The starting design was an antibody Fv modelled against a GIY-YIG catalytic domain-containing protein from Eubacteriales. Its heavy chain (HC) lay across target strands and the C-terminal stretch, while its light chain (LC) sat at the end of a helix and the loop beyond it. All structures were computed, and every verdict on binding came from a prediction of interface quality rather than a measurement.

Target sequence: MKDKKSKKALRAQYEERTITGGVYVIRNTQSGQILLESTTDLTGSRNRFDFARKTGAGVNLKLQRDWSHLGGDQFEFEVLETLDKSETQTGEAFAEDLEVLEEFWQEKLKDAYFY

Starting design: VH: EVQLQQSGPELVQPGASVKISCKTSGYNFEFFVMHWVKQSHGKSLEWIGGIWPLLDKTSYKQSFKDKATLTVDKSSSTAYMELNSLTSEDSAVYYCATFGYQYWGQGTLVTVSA VL: DILLTQSPAILSVSPGERVSFSCRASQSVRSGLHWFQQRINGSPRLLIEYASDLVSGIPSRFSGSGSGTDFTLTINSVESEDIADYYCQQGSGNPLTFGSGTKLEIK

Predicted starting complex, target first:
């Protein structure tokens, strides 16, 4: 297992297994109003937002009124903080860590204009 | 009472830079985008860009990306716009606006002399 | 960019008359269309947001209507203090754009 091809393939396989969660906001660029959420799958949450932005389908219930006025182009997905899941960590422990991280950000942003 | 107080008029030479300030009070500065708008004499309004102070996130109209730089000072609740490499086409009144365009500064006249 | 065409460029009316301002978008902006007043030497003042929502503190003689591409601002009884330029602005597409404006004059 000494050629460049094998080392590159192994590294790519490791990177694909990395699970990244996080805390993010969806921001109305007109009003500054934000929806604060956490997720165990940041890529999945961004993809769902991008899909809603492109299609109008699957828009979060709290955003639907303003989305109907402005369209998806006036909403931005902004990552506040990421957290990588440890390989030894259970999915439940990872979700608990993200709940704590969300609570930290809710307190930090307690004076924000929330949805 | 929300107030946006802009810096005074500027008379500058071509090629110079100018930095316009927009000092705010009466609302939570960090949570609302500060927008900047250009109005040339006898012309309509043109959006330049905006800055969200909470995360220092900026957006610019493409034509202004190399012309304008938006910054904030959170401790003084003040937004800034720097215009570089000034030409006569940059002569205009420049406004700051926030809170969904409900609050506007008084405008800053920039005159670029020949 | 979404072009907003305002017509006419100048409206000349007598006090007490009803006046309407037209704004047409080059593509749908849904109801993300706002109206501004600008008096001579003044800053823009938001009158109507989201096509029809009267902003707090704006006199009830102002109203807005429309959706999609065709929008109207109406003053149902013009007063001398309404002498100004009026602009529409769309907030649905990037970049944000303003109309060319309509000047209101009092005879």
């Amino acid at each position: 297992m000494k050629d460049k091809k094998s080392k590159k393939a192994l590294r790519a396989q490791y990177e694909e297994r990395t699970i990244t969660g996080g805390v993010y906001v969806i921001r109305n660029t007109q009003s500054g109003q934000i929806l604060l959420e956490s997720t165990t799958d940041l890529t999945g949450s961004r993809n769902r937002f991008d899909f809603a932005r492109k299609t109008g389908a699957g828009v979060n219930l709290k955003l639907q009124r303003d989305w109907s006025h402005l369209g998806g182009d006036q909403f931005e997905f902004e990552v506040l903080e990421t957290l990588d899941k440890s390989e030894t960590q259970t999915g439940e422990a990872f979700a608990e860590d993200l709940e704590v991280l969300e609570e930290f950000w809710q307190e930090k942003l307690k004076d924000a204009y929330f949805y | 009472e929300v107030q946006l107080q802009q810096s005074g008029p500027e008379l500058v030479q071509p090629g110079a830079s100018v930095k316009i300030s927009c000092k705010t009070s009466g609302y939570n500065f960090e949570f609302f985008v500060m927008h900047w708008v250009k109005q040339s004499h006898g012309k309509s309004l043109e959006w330049i860009g905006g800055i969200w102070p909470l995360l220092d996130k900026t957006s610019y109209k493409q034509s202004f990306k190399d012309k304008a730089t938006l910054t904030v000072d959170k401790s003084s609740s003040t937004a800034y716009m720097e215009l570089n490499s000034l030409t006569s086409e940059d002569s205009a009144v420049y406004y700051c606006a926030t809170f969904g365009y409900q609050y506007w500064g008084q405008g800053t006249l920039v005159t670029v002399s020949a | 960019d979404i072009l907003l065409t305002q017509s006419p460029a100048i409206l000349s009316v007598s006090p007490g008359e009803r006046v309407s301002f037209s704004c047409r978008a080059s593509q749908s902006v849904r109801s993300g269309l706002h109206w501004f007043q600008q008096r001579i030497n003044g800053s823009p003042r938001l009158l109507i947001e989201y096509a029809s929502d009267l902003v707090s503190g704006i006199p009830s003689r102002f109203s807005g209507s429309g959706s999609g591409t065709d929008f109207t601002l109406t003053i149902n009884s013009v007063e001398s203090e309404d002498i100004a330029d009026y602009y529409c602005q769309q907030g649905s597409g990037n970049p944000l754009t303003f109309g060319s404006g309509t000047k209101l004059e009092i005879k």

Residues are numbered sequentially along each chain, without an antibody numbering scheme, and those lacking an HC or LC prefix belong to the target. In CDR-H1, HC F31 rested against L109, D111 and A112, and HC F32 against Y113. In CDR-H2, HC W52 covered V25, R27, I34 and E78, HC L54 met L109, and HC K57 formed a salt bridge with E78.

LC R30 lay against H69 and G71, while LC S31 and LC G32 made backbone-to-backbone hydrogen bonds with H69. LC Y50 covered H69 and L70. In CDR-L3, LC N94 and the backbones of LC G91 and LC S92 hydrogen-bonded to Q74, and LC S92 also touched L70 and bonded to its backbone. This design was the initial baseline, meaning the best design so far, on which each step was built and against which it was judged.

Step 1 combined HC L54->H with LC L96->F and was predicted to be strongly deleterious. HC L54 had leaned on L109, and LC L96 had only grazed Q30 and Q74. The variant could not be placed reliably, so its contacts were unknown. A polar ring may have suited L109 poorly, or phenylalanine may have crowded the space near Q30, but the swaps were not separated. Both were dropped.

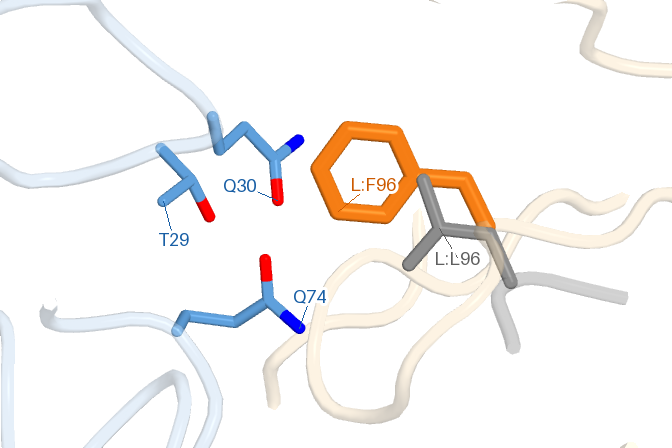
LC L96->F near target T29, Q30 and Q74, with the old side chain in gray, the new one in orange and target residues in blue. Throughout, dashed lines are the polar contacts of just the one model drawn; the text goes by what most predictions agree on, which may be fewer bonds.

In step 2, HC L55->S and LC G32->Y were together predicted to be very harmful, and neither was kept. HC L55 had sat at the fringe of E78 and L80, whereas LC G32 had bonded to the backbone of H69. No dependable binding mode emerged. Such a close backbone approach plausibly left no room for tyrosine, although the HC swap may also have contributed.

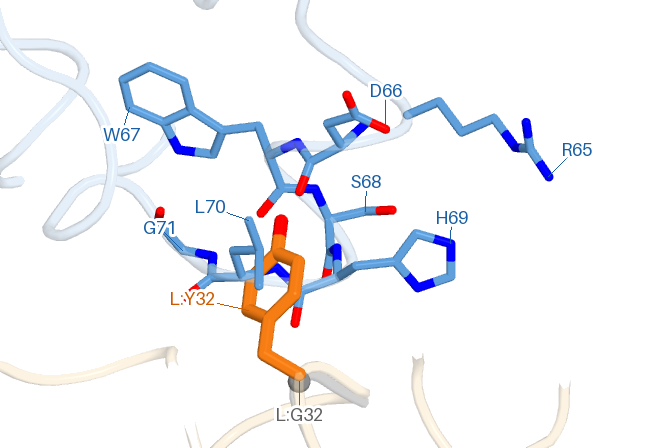
LC G32->Y, with the variant laid onto the earlier design's pose, beside target residues R65 through G71.

Step 3, LC S92->Q, was predicted to be severely deleterious and was discarded. Serine had fitted against L70 while bonding to that residue's backbone and to Q74; with glutamine, the placement of the Fv became uncertain. Glutamine can also form hydrogen bonds, so its greater length was the likelier problem.

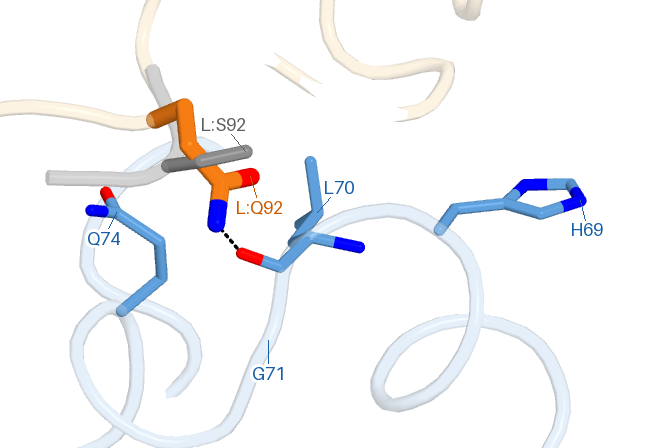
LC S92->Q beside target H69, L70, G71 and Q74.

The swap in step 4, LC G91->L, was predicted to be beneficial. Glycine had offered only a backbone hydrogen bond to Q74. Leucine retained that bond and added packing against Q30, probably because a nonpolar side chain can cover the methylene groups of a glutamine. This variant became the baseline.

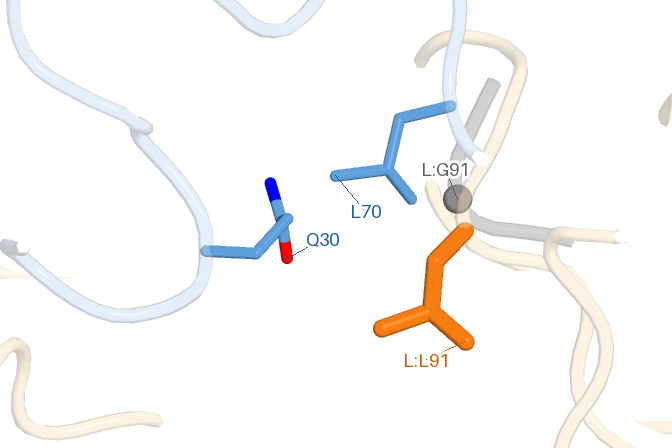
LC G91->L with target Q30 and L70.

Step 5 introduced LC Y50->N, which was predicted to be neutral. Tyrosine had spanned H69 and L70, while the shorter asparagine reached only H69. LC S92 picked up packing against L70, which may have offset the loss of the ring. With no clear gain, the baseline kept LC Y50.

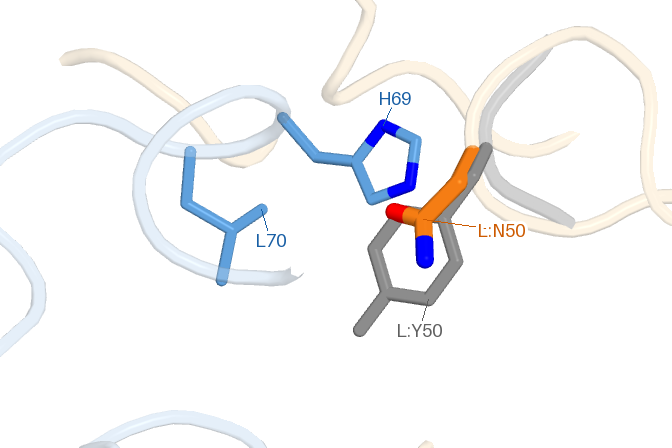
LC Y50->N next to target H69 and L70.

LC L91->H, in step 6, was predicted to be harmful. Histidine merely brushed Q30, L70 and Q74, giving up both the Q30 packing and the backbone bond to Q74. A rigid, polar ring apparently fitted less well than leucine, and added contact between LC S92 and L70 did not compensate. Leucine stayed.

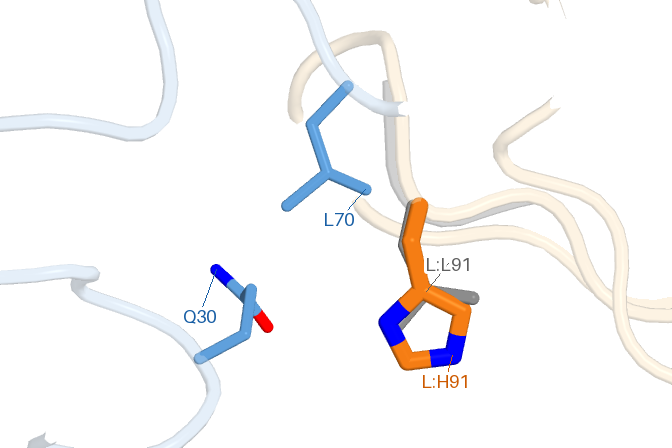
LC L91->H alongside target Q30 and L70.

For step 7, LC L91->D was predicted to be deleterious and was not adopted. Aspartate still lay against Q30, and LC S92 again gained contact with L70, but the backbone bond to Q74 disappeared. Aspartate resembles leucine in shape, so the cost of partly burying a charge may have added to that loss.

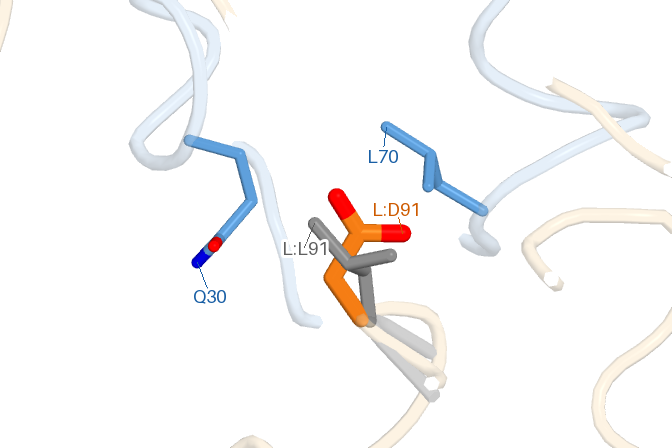
LC L91->D shown with target Q30 and L70.

Step 8 paired HC F32->G with HC L54->R, a combination predicted to be harmful. Removing the phenylalanine ring ended its packing against Y113 and left a glycine that only skimmed target S31, although HC F31 gained contact with Y113. Arginine still reached L109, as leucine had, but brought a charge to a hydrophobic partner. Either change could have been responsible, and the baseline stood.

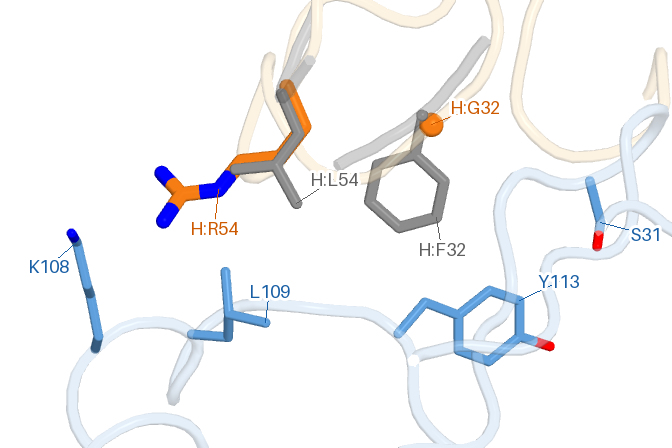
HC L54->R and HC F32->G with target S31, K108, L109 and Y113.

Together, LC S92->I and LC N94->D in step 9 were predicted to be highly deleterious. Isoleucine packed against L70 and kept the backbone bond to Q74, but lost serine's bond to the L70 backbone. LC N94 had hydrogen-bonded to Q74, whereas aspartate held no stable target contact, perhaps because its side chain cannot donate a hydrogen bond. The blame could not be divided, and both swaps were rejected.

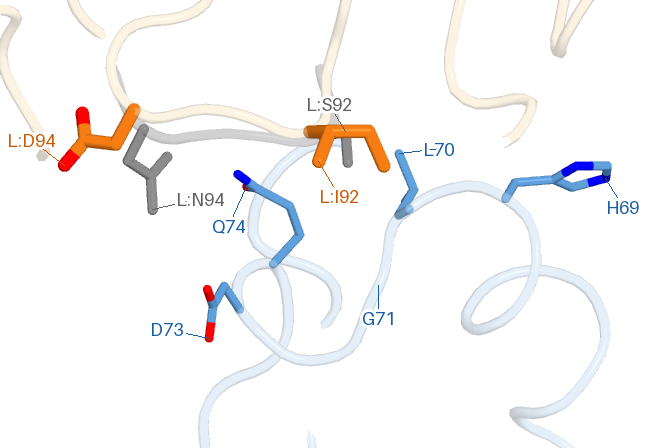
LC S92->I and LC N94->D near target H69, L70, G71, D73 and Q74.

Step 10 brought HC W52->F and LC S92->A, which were jointly predicted to be helpful. In the baseline, HC W52 lay against R27 and I34; phenylalanine kept R27 and met target G32 instead of I34. Alanine traded serine's hydrogen bonds to L70 and Q74 for simple packing against L70. Smaller side chains may have let the surfaces settle together more easily, though neither swap could be credited alone. Both entered the baseline.

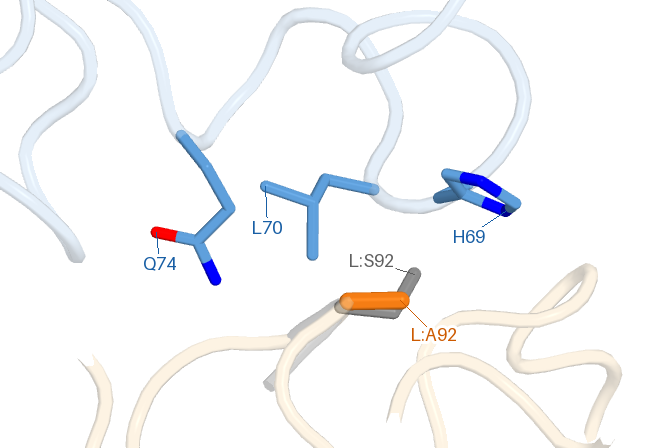
LC S92->A beside target H69, L70 and Q74.

In step 11, LC L96->V was predicted to be beneficial and was carried forward. Leucine had by then come to rest against Q30, and the shorter valine hardly reached it. However, HC Y101 gained a hydrogen bond to Q30, and LC L91 recovered packing against Q30 that had lapsed in the baseline. Trimming this side chain seemingly made room for its neighbours to engage the glutamine, a reading also consistent with the bulkier phenylalanine of step 1.

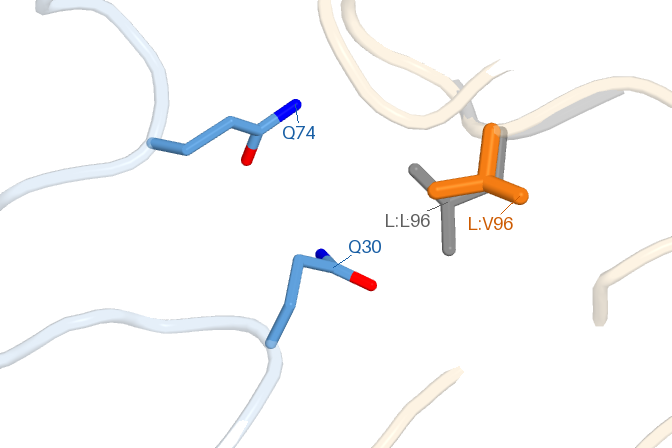
LC L96->V with target Q30 and Q74.

Step 12, LC R30->N, was predicted to be harmless. Arginine had stretched along H69, L70 and G71, while asparagine made only glancing contact with these residues and S68. The arginine's packing therefore seemed to contribute little, but the swap offered no advantage and the baseline was unchanged.

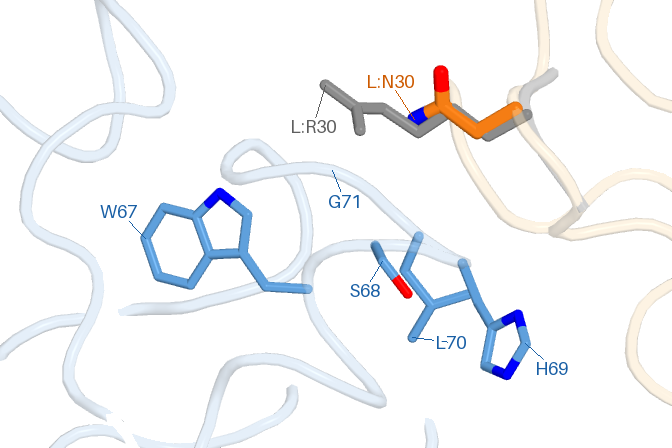
LC R30->N alongside target W67, S68, H69, L70 and G71.

A neutral effect was predicted for LC A92->P in step 13. Proline sat against L70 as alanine had. LC L91 gained contact with L70 and the LC G93 backbone bonded to Q74, but LC S31 lost its backbone bond with H69. These shifts may have cancelled out, and alanine was retained.

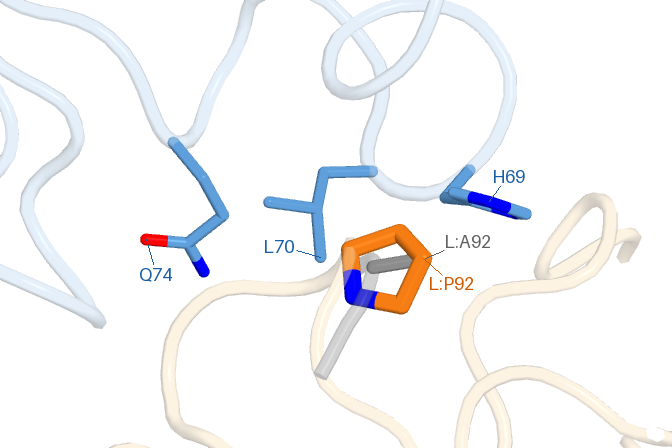
LC A92->P near target H69, L70 and Q74.

Step 14 made the swap HC F52->E, which was predicted to be very harmful. Phenylalanine had covered R27 and target G32. Glutamate lost G32 but stayed against R27 and formed a salt bridge with it, while HC K57 exchanged its packing against E78 for a salt bridge. The ion pairs probably could not repay the loss of aromatic surface and the cost of stripping water from a carboxylate. The baseline kept phenylalanine.

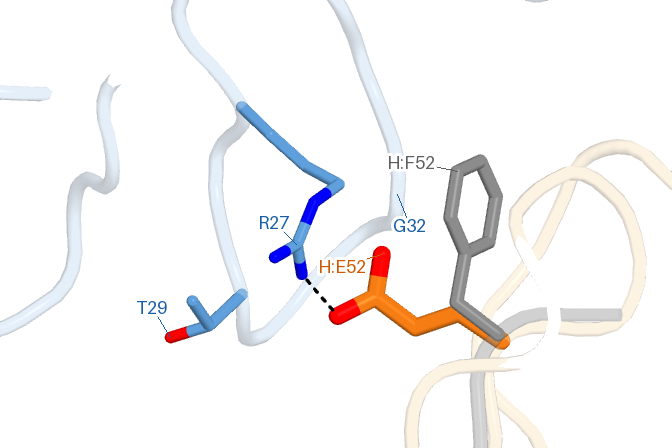
HC F52->E with target R27, T29 and G32.

HC Y101->H and LC A92->Y, combined in step 15, were predicted to be deleterious. Histidine lost the hydrogen bond to Q30 and scarcely touched it. The new LC tyrosine reached G71 as well as L70, while LC R30 gave up its packing along H69, L70 and G71 and bonded to the W67 backbone. HC K57 also gained a salt bridge with E78. The missing Q30 bond, crowding by tyrosine, or both could explain the result, and neither swap was kept.

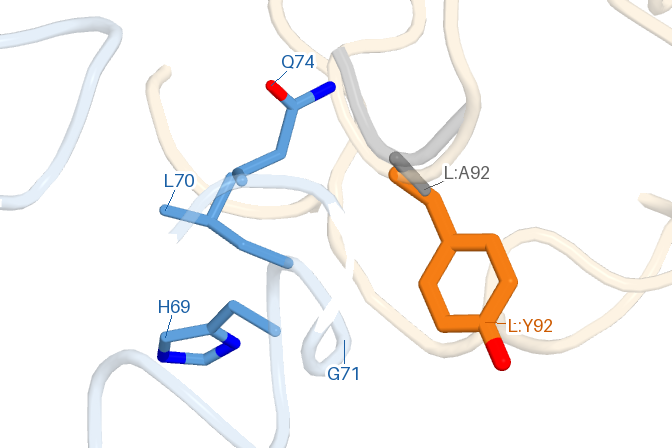
LC A92->Y beside target H69, L70, G71 and Q74.

In step 16, HC F31->Y was predicted to be neutral. Both rings lay against D111 and A112, and the added hydroxyl appeared to find no partner. HC F31 remained in the baseline.

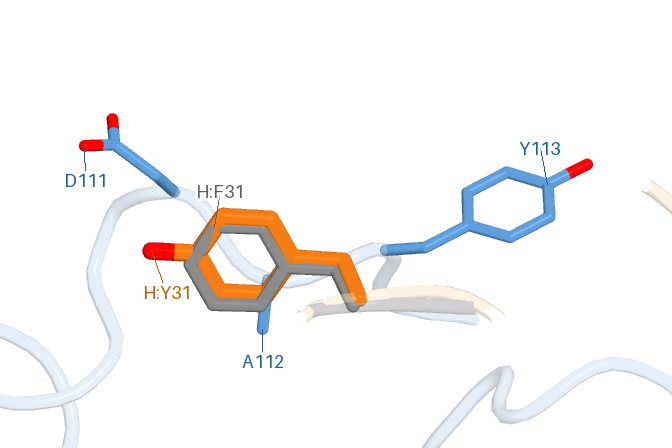
HC F31->Y next to target D111, A112 and Y113.

The best design overall was the one from step 11, carrying HC W52->F, LC G91->L, LC S92->A and LC L96->V. It was predicted to be far better than the starting design, and its interface was modelled with confidence.

Final design: VH: EVQLQQSGPELVQPGASVKISCKTSGYNFEFFVMHWVKQSHGKSLEWIGGIFPLLDKTSYKQSFKDKATLTVDKSSSTAYMELNSLTSEDSAVYYCATFGYQYWGQGTLVTVSA VL: DILLTQSPAILSVSPGERVSFSCRASQSVRSGLHWFQQRINGSPRLLIEYASDLVSGIPSRFSGSGSGTDFTLTINSVESEDIADYYCQQLAGNPVTFGSGTKLEIK

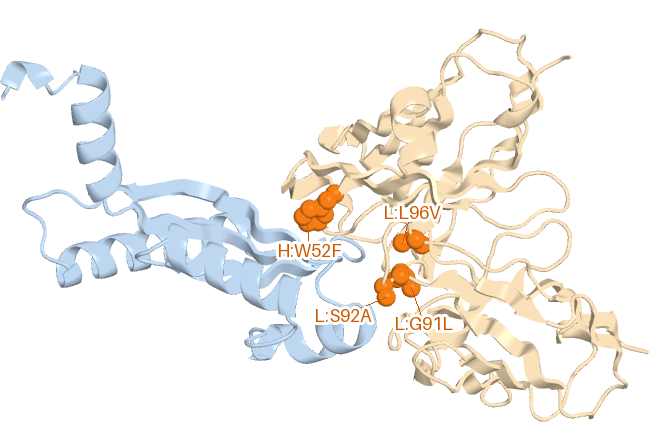
The whole final complex, with the target in pale blue, the binder in pale orange and side chains that differ from the start as orange spheres.

The predictions favored a binder that surrounded target Q30 without crowding it. This meant leucine rather than glycine, histidine or aspartate at LC 91, and the compact valine at LC 96. In that arrangement HC Y101 hydrogen-bonded to Q30, while HC V33 and HC H35 packed against it and bonded to the backbones of target S31 and Q30, respectively.

Along H69 to Q74, the predictions favored a close backbone approach by LC S31 and LC G32, and a small residue such as alanine or proline at LC 92. LC N94 bonded to Q74 and the D73 backbone, and LC D53 paired with nearby R65. Every variant with a large side chain at LC 92 fared worse, though only glutamine was tested alone. Tyrosine at LC 32 and aspartate at LC 94 also looked risky, on the evidence of paired swaps, whereas LC 30 and LC 50 each tolerated asparagine.

On the HC side, the predictions favored an aromatic ring at HC 52 against R27 over a complementary negative charge, and accepted either phenylalanine or tyrosine at HC 31. Paired swaps gave weaker support for keeping HC F32 on Y113 and HC L54 on L109. The main things the predictions argued against were extra bulk where the chains already came close, and charge in place of nonpolar packing, even where it formed a salt bridge.